Interface edits in a minibinder against a Halobacteriales cyclin

The target is a cyclin from Halobacteriales.

Target sequence: MYRASDHRAAADALASIEAAAEDLDLDEETASRAADLYLSHRPDADRSKPAVIATSLYVAGRTTGETRSQQRVAEVCDVSRFTIQQRYRDMLAAAGFETPGW

Starting minibinder: PIELSPGQQEQVLERMRQHARALAERYGGMSPKTIEEFINFARGRMKAGVDVEQVVLDLIDFLEEDAPDRRAEIEQIRQQMKAEVMRIAAQ

Computed backbone of the complex, before any changes:
Amino acid sequence: MYRASDHRAAADALASIEAAAEDLDLDEETASRAADLYLSHRPDADRSKPAVIATSLYVAGRTTGETRSQQRVAEVCDVSRFTIQQRYRDMLAAAGFETPGW
Amino acid sequence: PIELSPGQQEQVLERMRQHARALAERYGGMSPKTIEEFINFARGRMKAGVDVEQVVLDLIDFLEEDAPDRRAEIEQIRQQMKAEVMRIAAQ
Repeated sequence: MYRASDHRAAADALASIEAAAEDLDLDEETASRAADLYLSHRPDADRSKPAVIATSLYVAGRTTGETRSQQRVAEVCDVSRFTIQQRYRDMLAAAGFETPGW
Repeated sequence: PIELSPGQQEQVLERMRQHARALAERYGGMSPKTIEEFINFARGRMKAGVDVEQVVLDLIDFLEEDAPDRRAEIEQIRQQMKAEVMRIAAQ
């Protein structure tokens, strides 16, 4: 059974992703990928939502060939660029992409 | 995972600072303030228990965002940081 607050919170985040994708000039495929990534990595805490949104958009662009810089994504999503830096490798790996070691 | 004492962690961070400053001096771009912001971020990651391998990758991401045309130089920094971390860890 889904709770109404869970649906509303997800809908708000997906709307934010769509708006940010538009600001980033990302096509529909990449925006859809970002939405899927967000739903797969939904944060437990509300304060983490902007971080997961920004990281999902960054990773989506990386995976579709529409890479936007971490700086630009962070600015559009109102997070620190380091927020994306600390999260994106784990998200790429979870999506089945290879992440080189050091 | 590589275990580093707090003193060893600071040695690694100092090497990172020196590499970033040298790249910025030669090619421009990064301000001293921006470099220190990264170092503070990296220190916090190491204090939180993040493996130093990941923190070196954080440095590489930072450099690539601020100096995207310098792939060869950044690759050299990555290799040097690996060697330096291993040396520091062995002392």

All structures and binding outcomes here are computed predictions, not measurements.

1. Due to Q54I, the predicted interaction is reinforced. This position on binder helix 3 only grazes target R89, as either glutamine or isoleucine, and binder F62 loses a backbone hydrogen bond to target R81. The contacts do not explain the gain, but this variant becomes the best design so far.

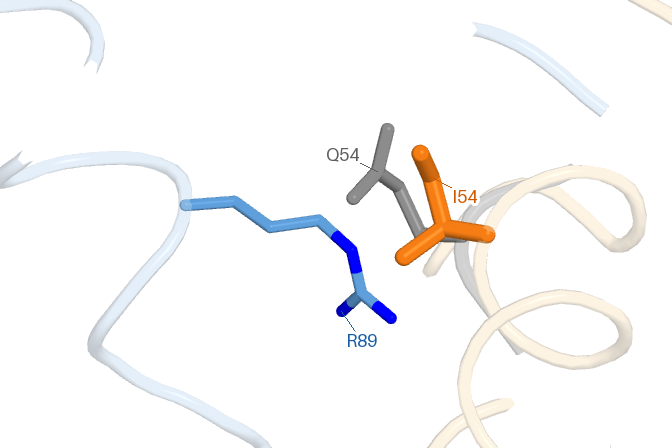
Q54I beside target R89, with the old side chain gray, the new one orange and the target blue. Only one of the repeated predictions is pictured each time, with dashes for its possible hydrogen bonds; the description keeps to bonds found in a majority of the models.

2. With R45Y/K82V, the modelled association seems to deteriorate sharply. Binder R45 on helix 2 lies against target Q86, near the like charge of target R89, and K82 on helix 4 rests on target W102. The variant has no reliable pose, so any relief of repulsion is presumably outweighed. Neither edit is kept.

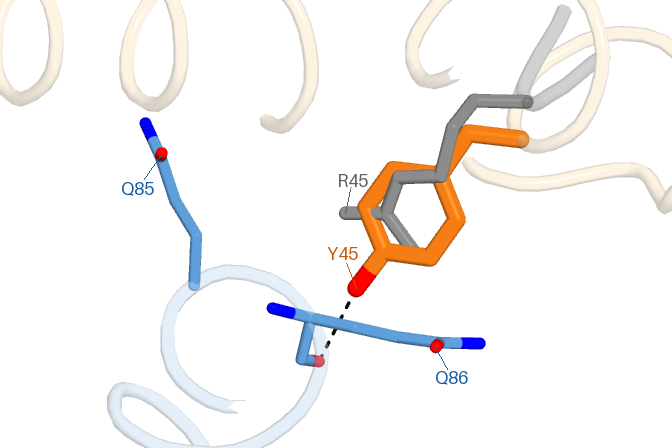
R45Y with target Q85 and Q86.

3. Basically, D58M/D61F pushes predicted binding far downward. In the starting design, both helix 3 aspartates form salt bridges with target R89, and D61 hydrogen-bonds to target Y88. Hydrophobic replacements can do neither, a likely reason for the loss, though the new geometry is uncertain. Both aspartates stay.

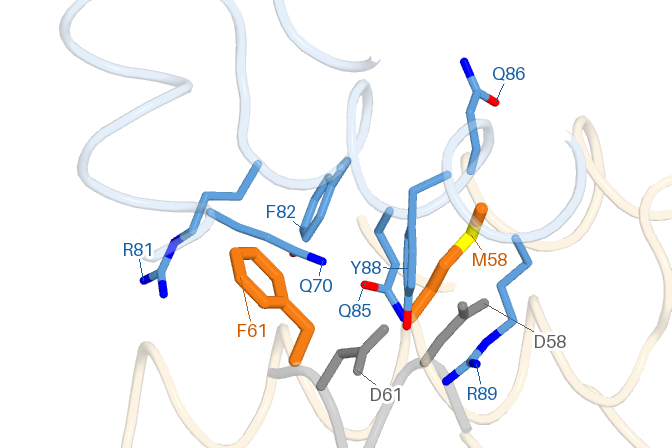
D58M/D61F among target residues including Q85, Y88 and R89.

4. The computed outcome of R78E/V85A for target engagement is a large loss. On binder helix 4, R78 hydrogen-bonds to the backbone of target W102, and V85 sits against that residue. No dependable structure emerges, but glutamate cannot donate that bond and alanine offers less surface, so either edit could be responsible. Both are dropped.

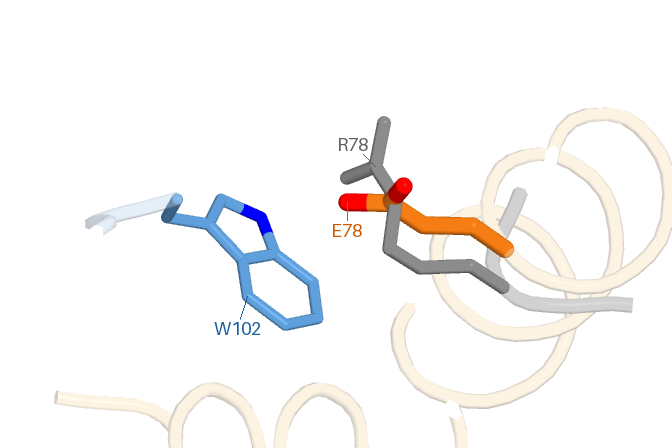
R78E with target W102.

5. F41Q/R45A seems to diminish predicted affinity greatly. Binder F41 on helix 2 covers target F82 and Q86, whereas glutamine finds no stable contact. Binder position 45 trades target Q86 for F82, and D66 loses its salt bridge to target R81. Losing the aromatic ring plausibly matters, although the edits are not separated. Neither is retained.

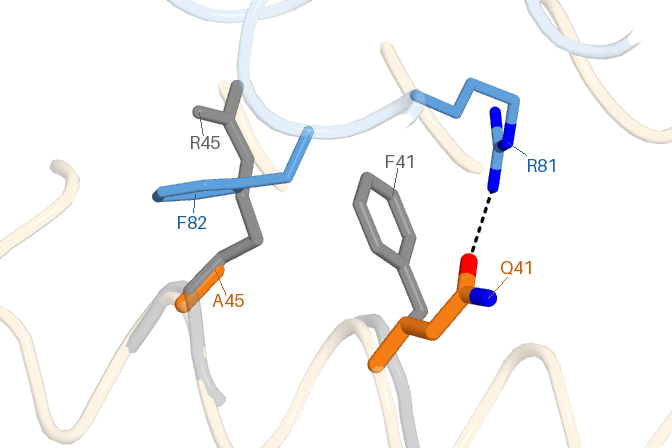
F41Q/R45A with target R81 and F82, the old binder overlaid on the new pose.

6. Due to F41W/D66W, the modelled interaction is reinforced. The larger ring of binder W41 reaches target Q85 as well as F82 and Q86, and the side chains of binder D58 and D61 now hydrogen-bond to Q85. W66 on helix 3 gives up the salt bridge to target R81 and finds no lasting partner. The wider aromatic coverage may explain the gain, but neither edit is isolated. Both carry forward.

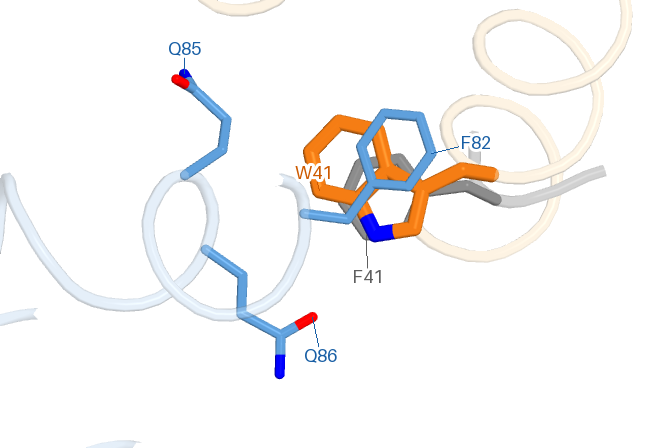
F41W with target F82, Q85 and Q86.

7. With E53R, the predicted association seems to deteriorate. Binder E53 on helix 3 both touches target W102 and hydrogen-bonds to its backbone. Arginine keeps the contact but loses the bond, and a new one from binder K82 to that backbone apparently fails to compensate. E53 stays.

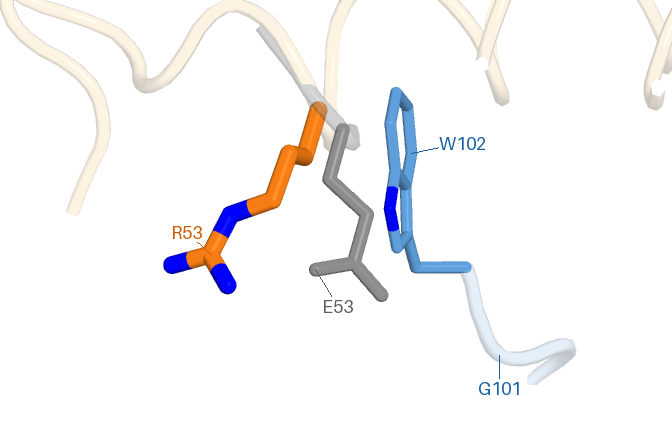
E53R with target G101 and W102.

8. L57E pushes computed binding steeply downward. Binder L57 on helix 3 nestles against target G101 and W102 and makes a backbone hydrogen bond to target R89. The variant cannot be placed with confidence, and the likely cause is the cost of burying a carboxylate where leucine fits. L57 stays.

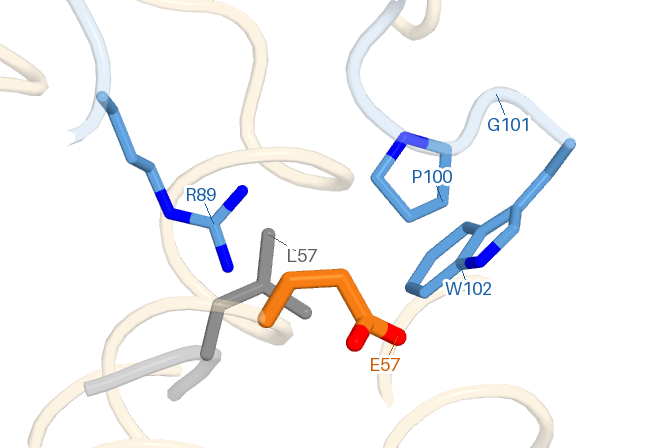
L57E with target R89, P100, G101 and W102.

9. The predicted outcome of E37P for engagement is a loss. Either residue only brushes target F82, while elsewhere binder E53 loses its hydrogen bond to target W102. Proline lacks a backbone amide hydrogen and may distort helix 2, which carries binder F38 and W41. The edit is dropped.

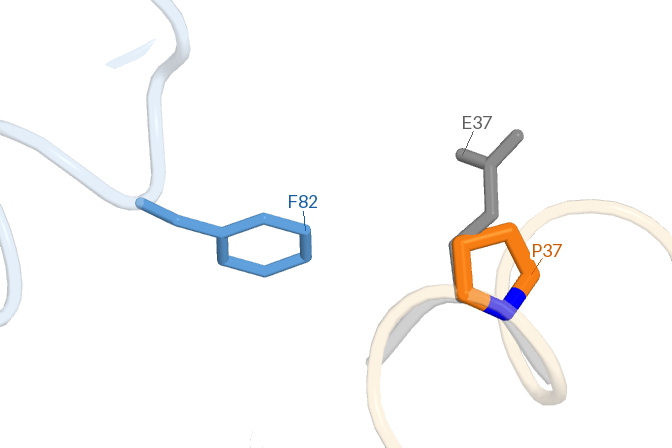
E37P with target F82.

10. E53R/W66D seems to diminish modelled affinity severely. Binder D66 regains its salt bridge to target R81, but position 53 again loses its hydrogen bond to target W102, and binder I2 and L57 no longer lie against that tryptophan. The restored charge pair apparently cannot offset a looser hold on W102. The best design so far is unchanged.

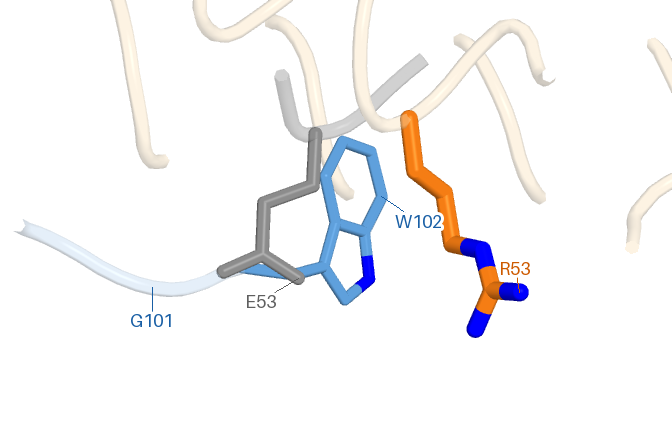
E53R beside target G101 and W102.

11. Due to I54G/M81R, the predicted interaction is badly undermined. Binder I54 only skims target R89, as M81 on helix 4 does target W102, so direct contacts explain little, and the variant yields no trustworthy pose. Glycine may destabilize helix 3, or arginine may disturb nearby nonpolar packing. Neither is kept.

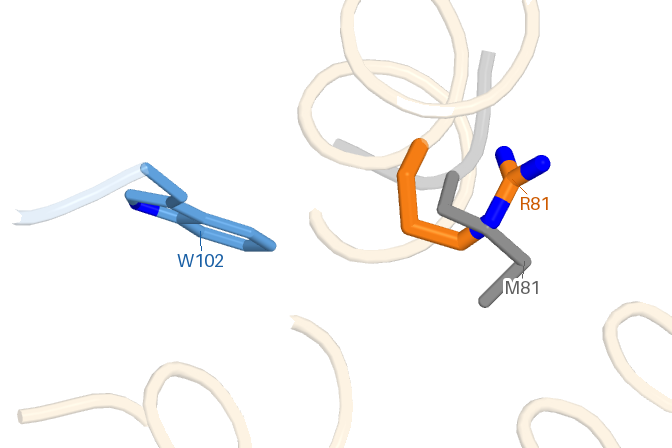
M81R with target W102, the variant overlaid on the earlier design's pose.

12. With F62I/W66D, the computed association seems to improve. On binder helix 3, F62 scarcely reaches target R81, whereas I62 settles against target F82, as binder E37 now does too. Binder D66 and E65 both gain salt bridges to R81. W66D also appears in variant 10, so its salt bridge alone probably does not ensure a gain. This pair enters the best design so far.

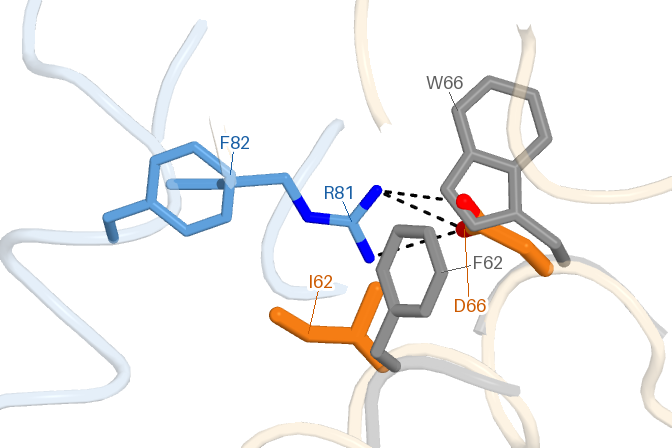
F62I/W66D with target R81 and F82.

13. Basically, L57V/E65I pushes predicted binding far downward. Binder V57 keeps target G101 and W102 but exchanges R89 for P100. On helix 3, E65 hydrogen-bonds to the backbone of target Q70 and Q71 and pairs with target R81, while isoleucine makes only glancing contacts. Losing that polar anchor is a likely cost, though valine may contribute. Both edits are dropped.

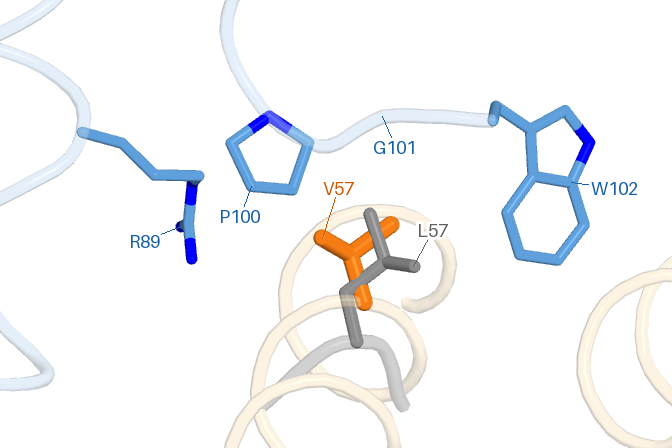
L57V with target R89, P100, G101 and W102.

14. The modelled outcome of F38W/D61G is a large loss of engagement, with no well-defined complex. Binder F38 on helix 2 leans on target F82, while D61 hydrogen-bonds to target Q85 and Y88 and pairs with R89. Glycine cannot supply that network, and tryptophan may crowd F82. Neither carries forward.

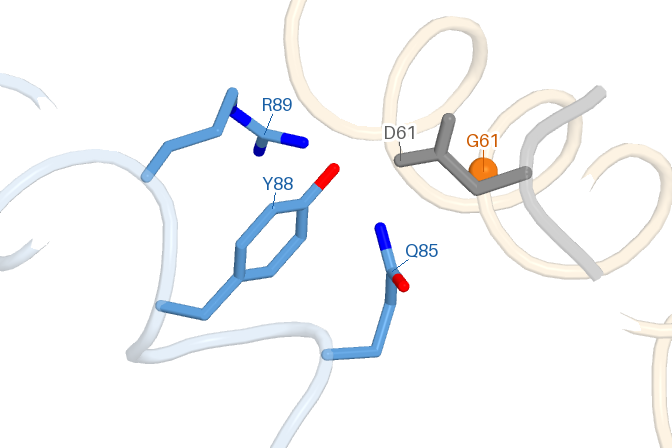
D61G with target Q85, Y88 and R89.

15. D58K/I62F seems to diminish predicted affinity greatly, leaving the pose unresolved. Binder D58 hydrogen-bonds to target Q85, and I62 contacts target F82. Earlier designs accommodate F62, so suspicion falls more on placing a positive lysine near target R89, though that edit is not tested alone. Both are discarded.

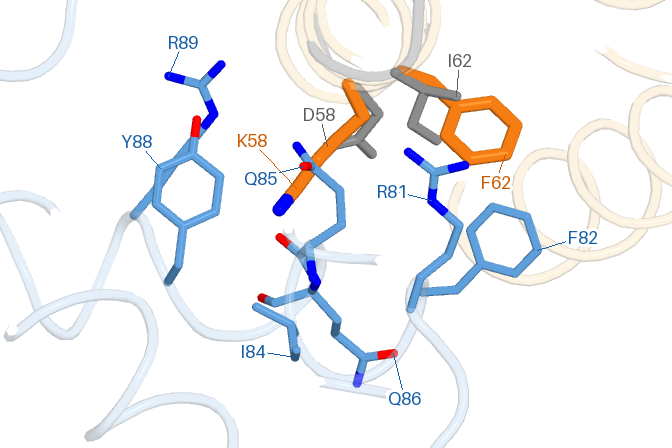
D58K/I62F with target residues including R81, F82, Q85 and R89, the variant overlaid on the earlier design's pose.

16. Due to W41V/K82M, the computed interaction is heavily undermined. Binder W41 spans target F82, Q85 and Q86 and hydrogen-bonds to Q86, while K82 flanks target W102. The new arrangement is uncertain, but valine is probably too small to replace the indole, and losing the lysine's charge may add to the cost. Neither edit is kept.

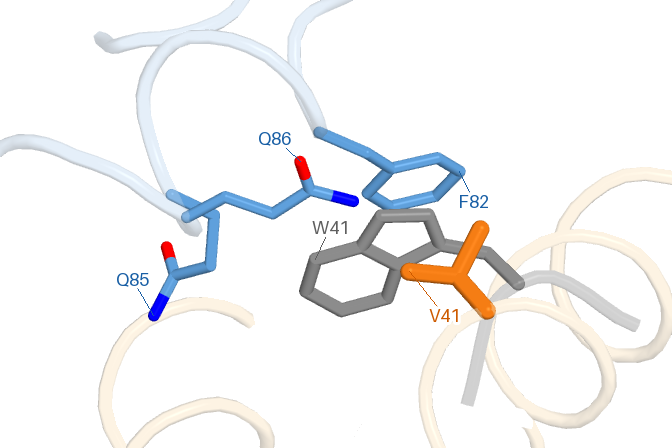
W41V with target F82, Q85 and Q86.

17. With I62A/V85I, the predicted association seems to deteriorate sharply. Binder A62 makes a backbone hydrogen bond to target R81, but it and E37 lose their packing against target F82. Binder I85 still meets target W102, although E53 loses its bond there and L57 loses target G101. Both an uncovered F82 and crowding around W102 are plausible causes. The pair is dropped.

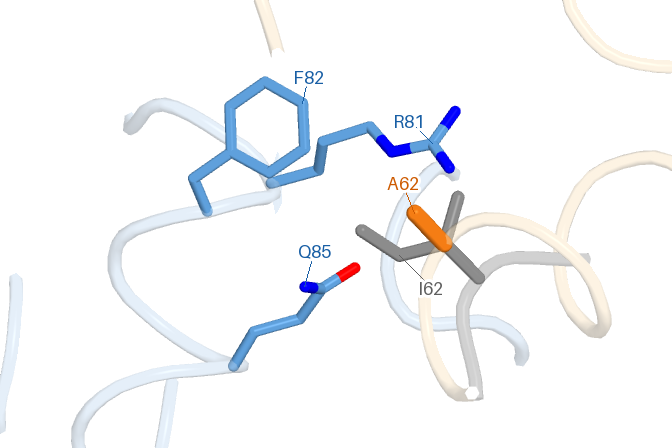
I62A with target R81, F82 and Q85.

The best design overall is variant 12, which carries F41W/Q54I/F62I, with position 66 back at its original aspartate. It is predicted to bind far better than the start, and its interface is modelled with confidence.

Final sequence: PIELSPGQQEQVLERMRQHARALAERYGGMSPKTIEEFINWARGRMKAGVDVEIVVLDLIDILEEDAPDRRAEIEQIRQQMKAEVMRIAAQ

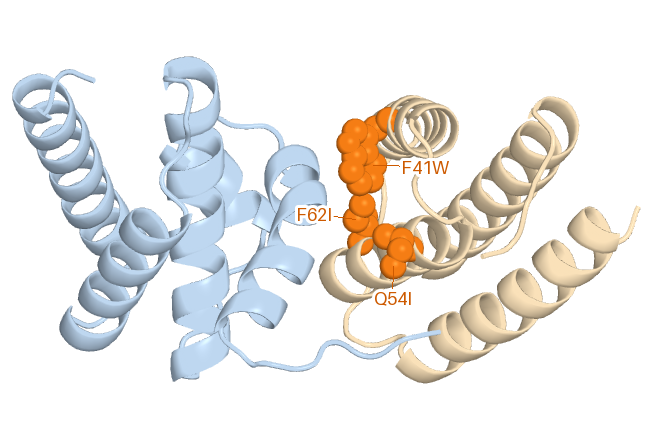
The final complex, with the target pale blue, the binder pale orange and the side chains of F41W/Q54I/F62I as orange spheres.

The predictions favor a binder that covers two target aromatics, F82 and W102, and satisfies the polar residues nearby. Around F82, they favor a large aromatic at binder position 41, with tryptophan also reaching target Q85 and Q86, supported by F38 and I62. Around W102, they favor nonpolar contact from binder I2, V56, L57 and V85, with K82 alongside and with E53 and R78 hydrogen-bonding to the target backbone.

Acidic side chains on helix 3 suit the polar patch: binder D58 for target Q85, D61 for target Q85, Y88 and R89, and E65 for target R81 and the Q70 and Q71 backbone. Binder D66 also pairs with R81 but appears dispensable, and I54 is favored for reasons the contacts leave open.

Single edits argue against arginine at binder position 53, glutamate at 57 and proline at 37. Paired edits argue, less specifically, against replacing the acids at 58, 61 and 65, putting small side chains at 41 or 62, or altering the face of helix 4 that meets target W102.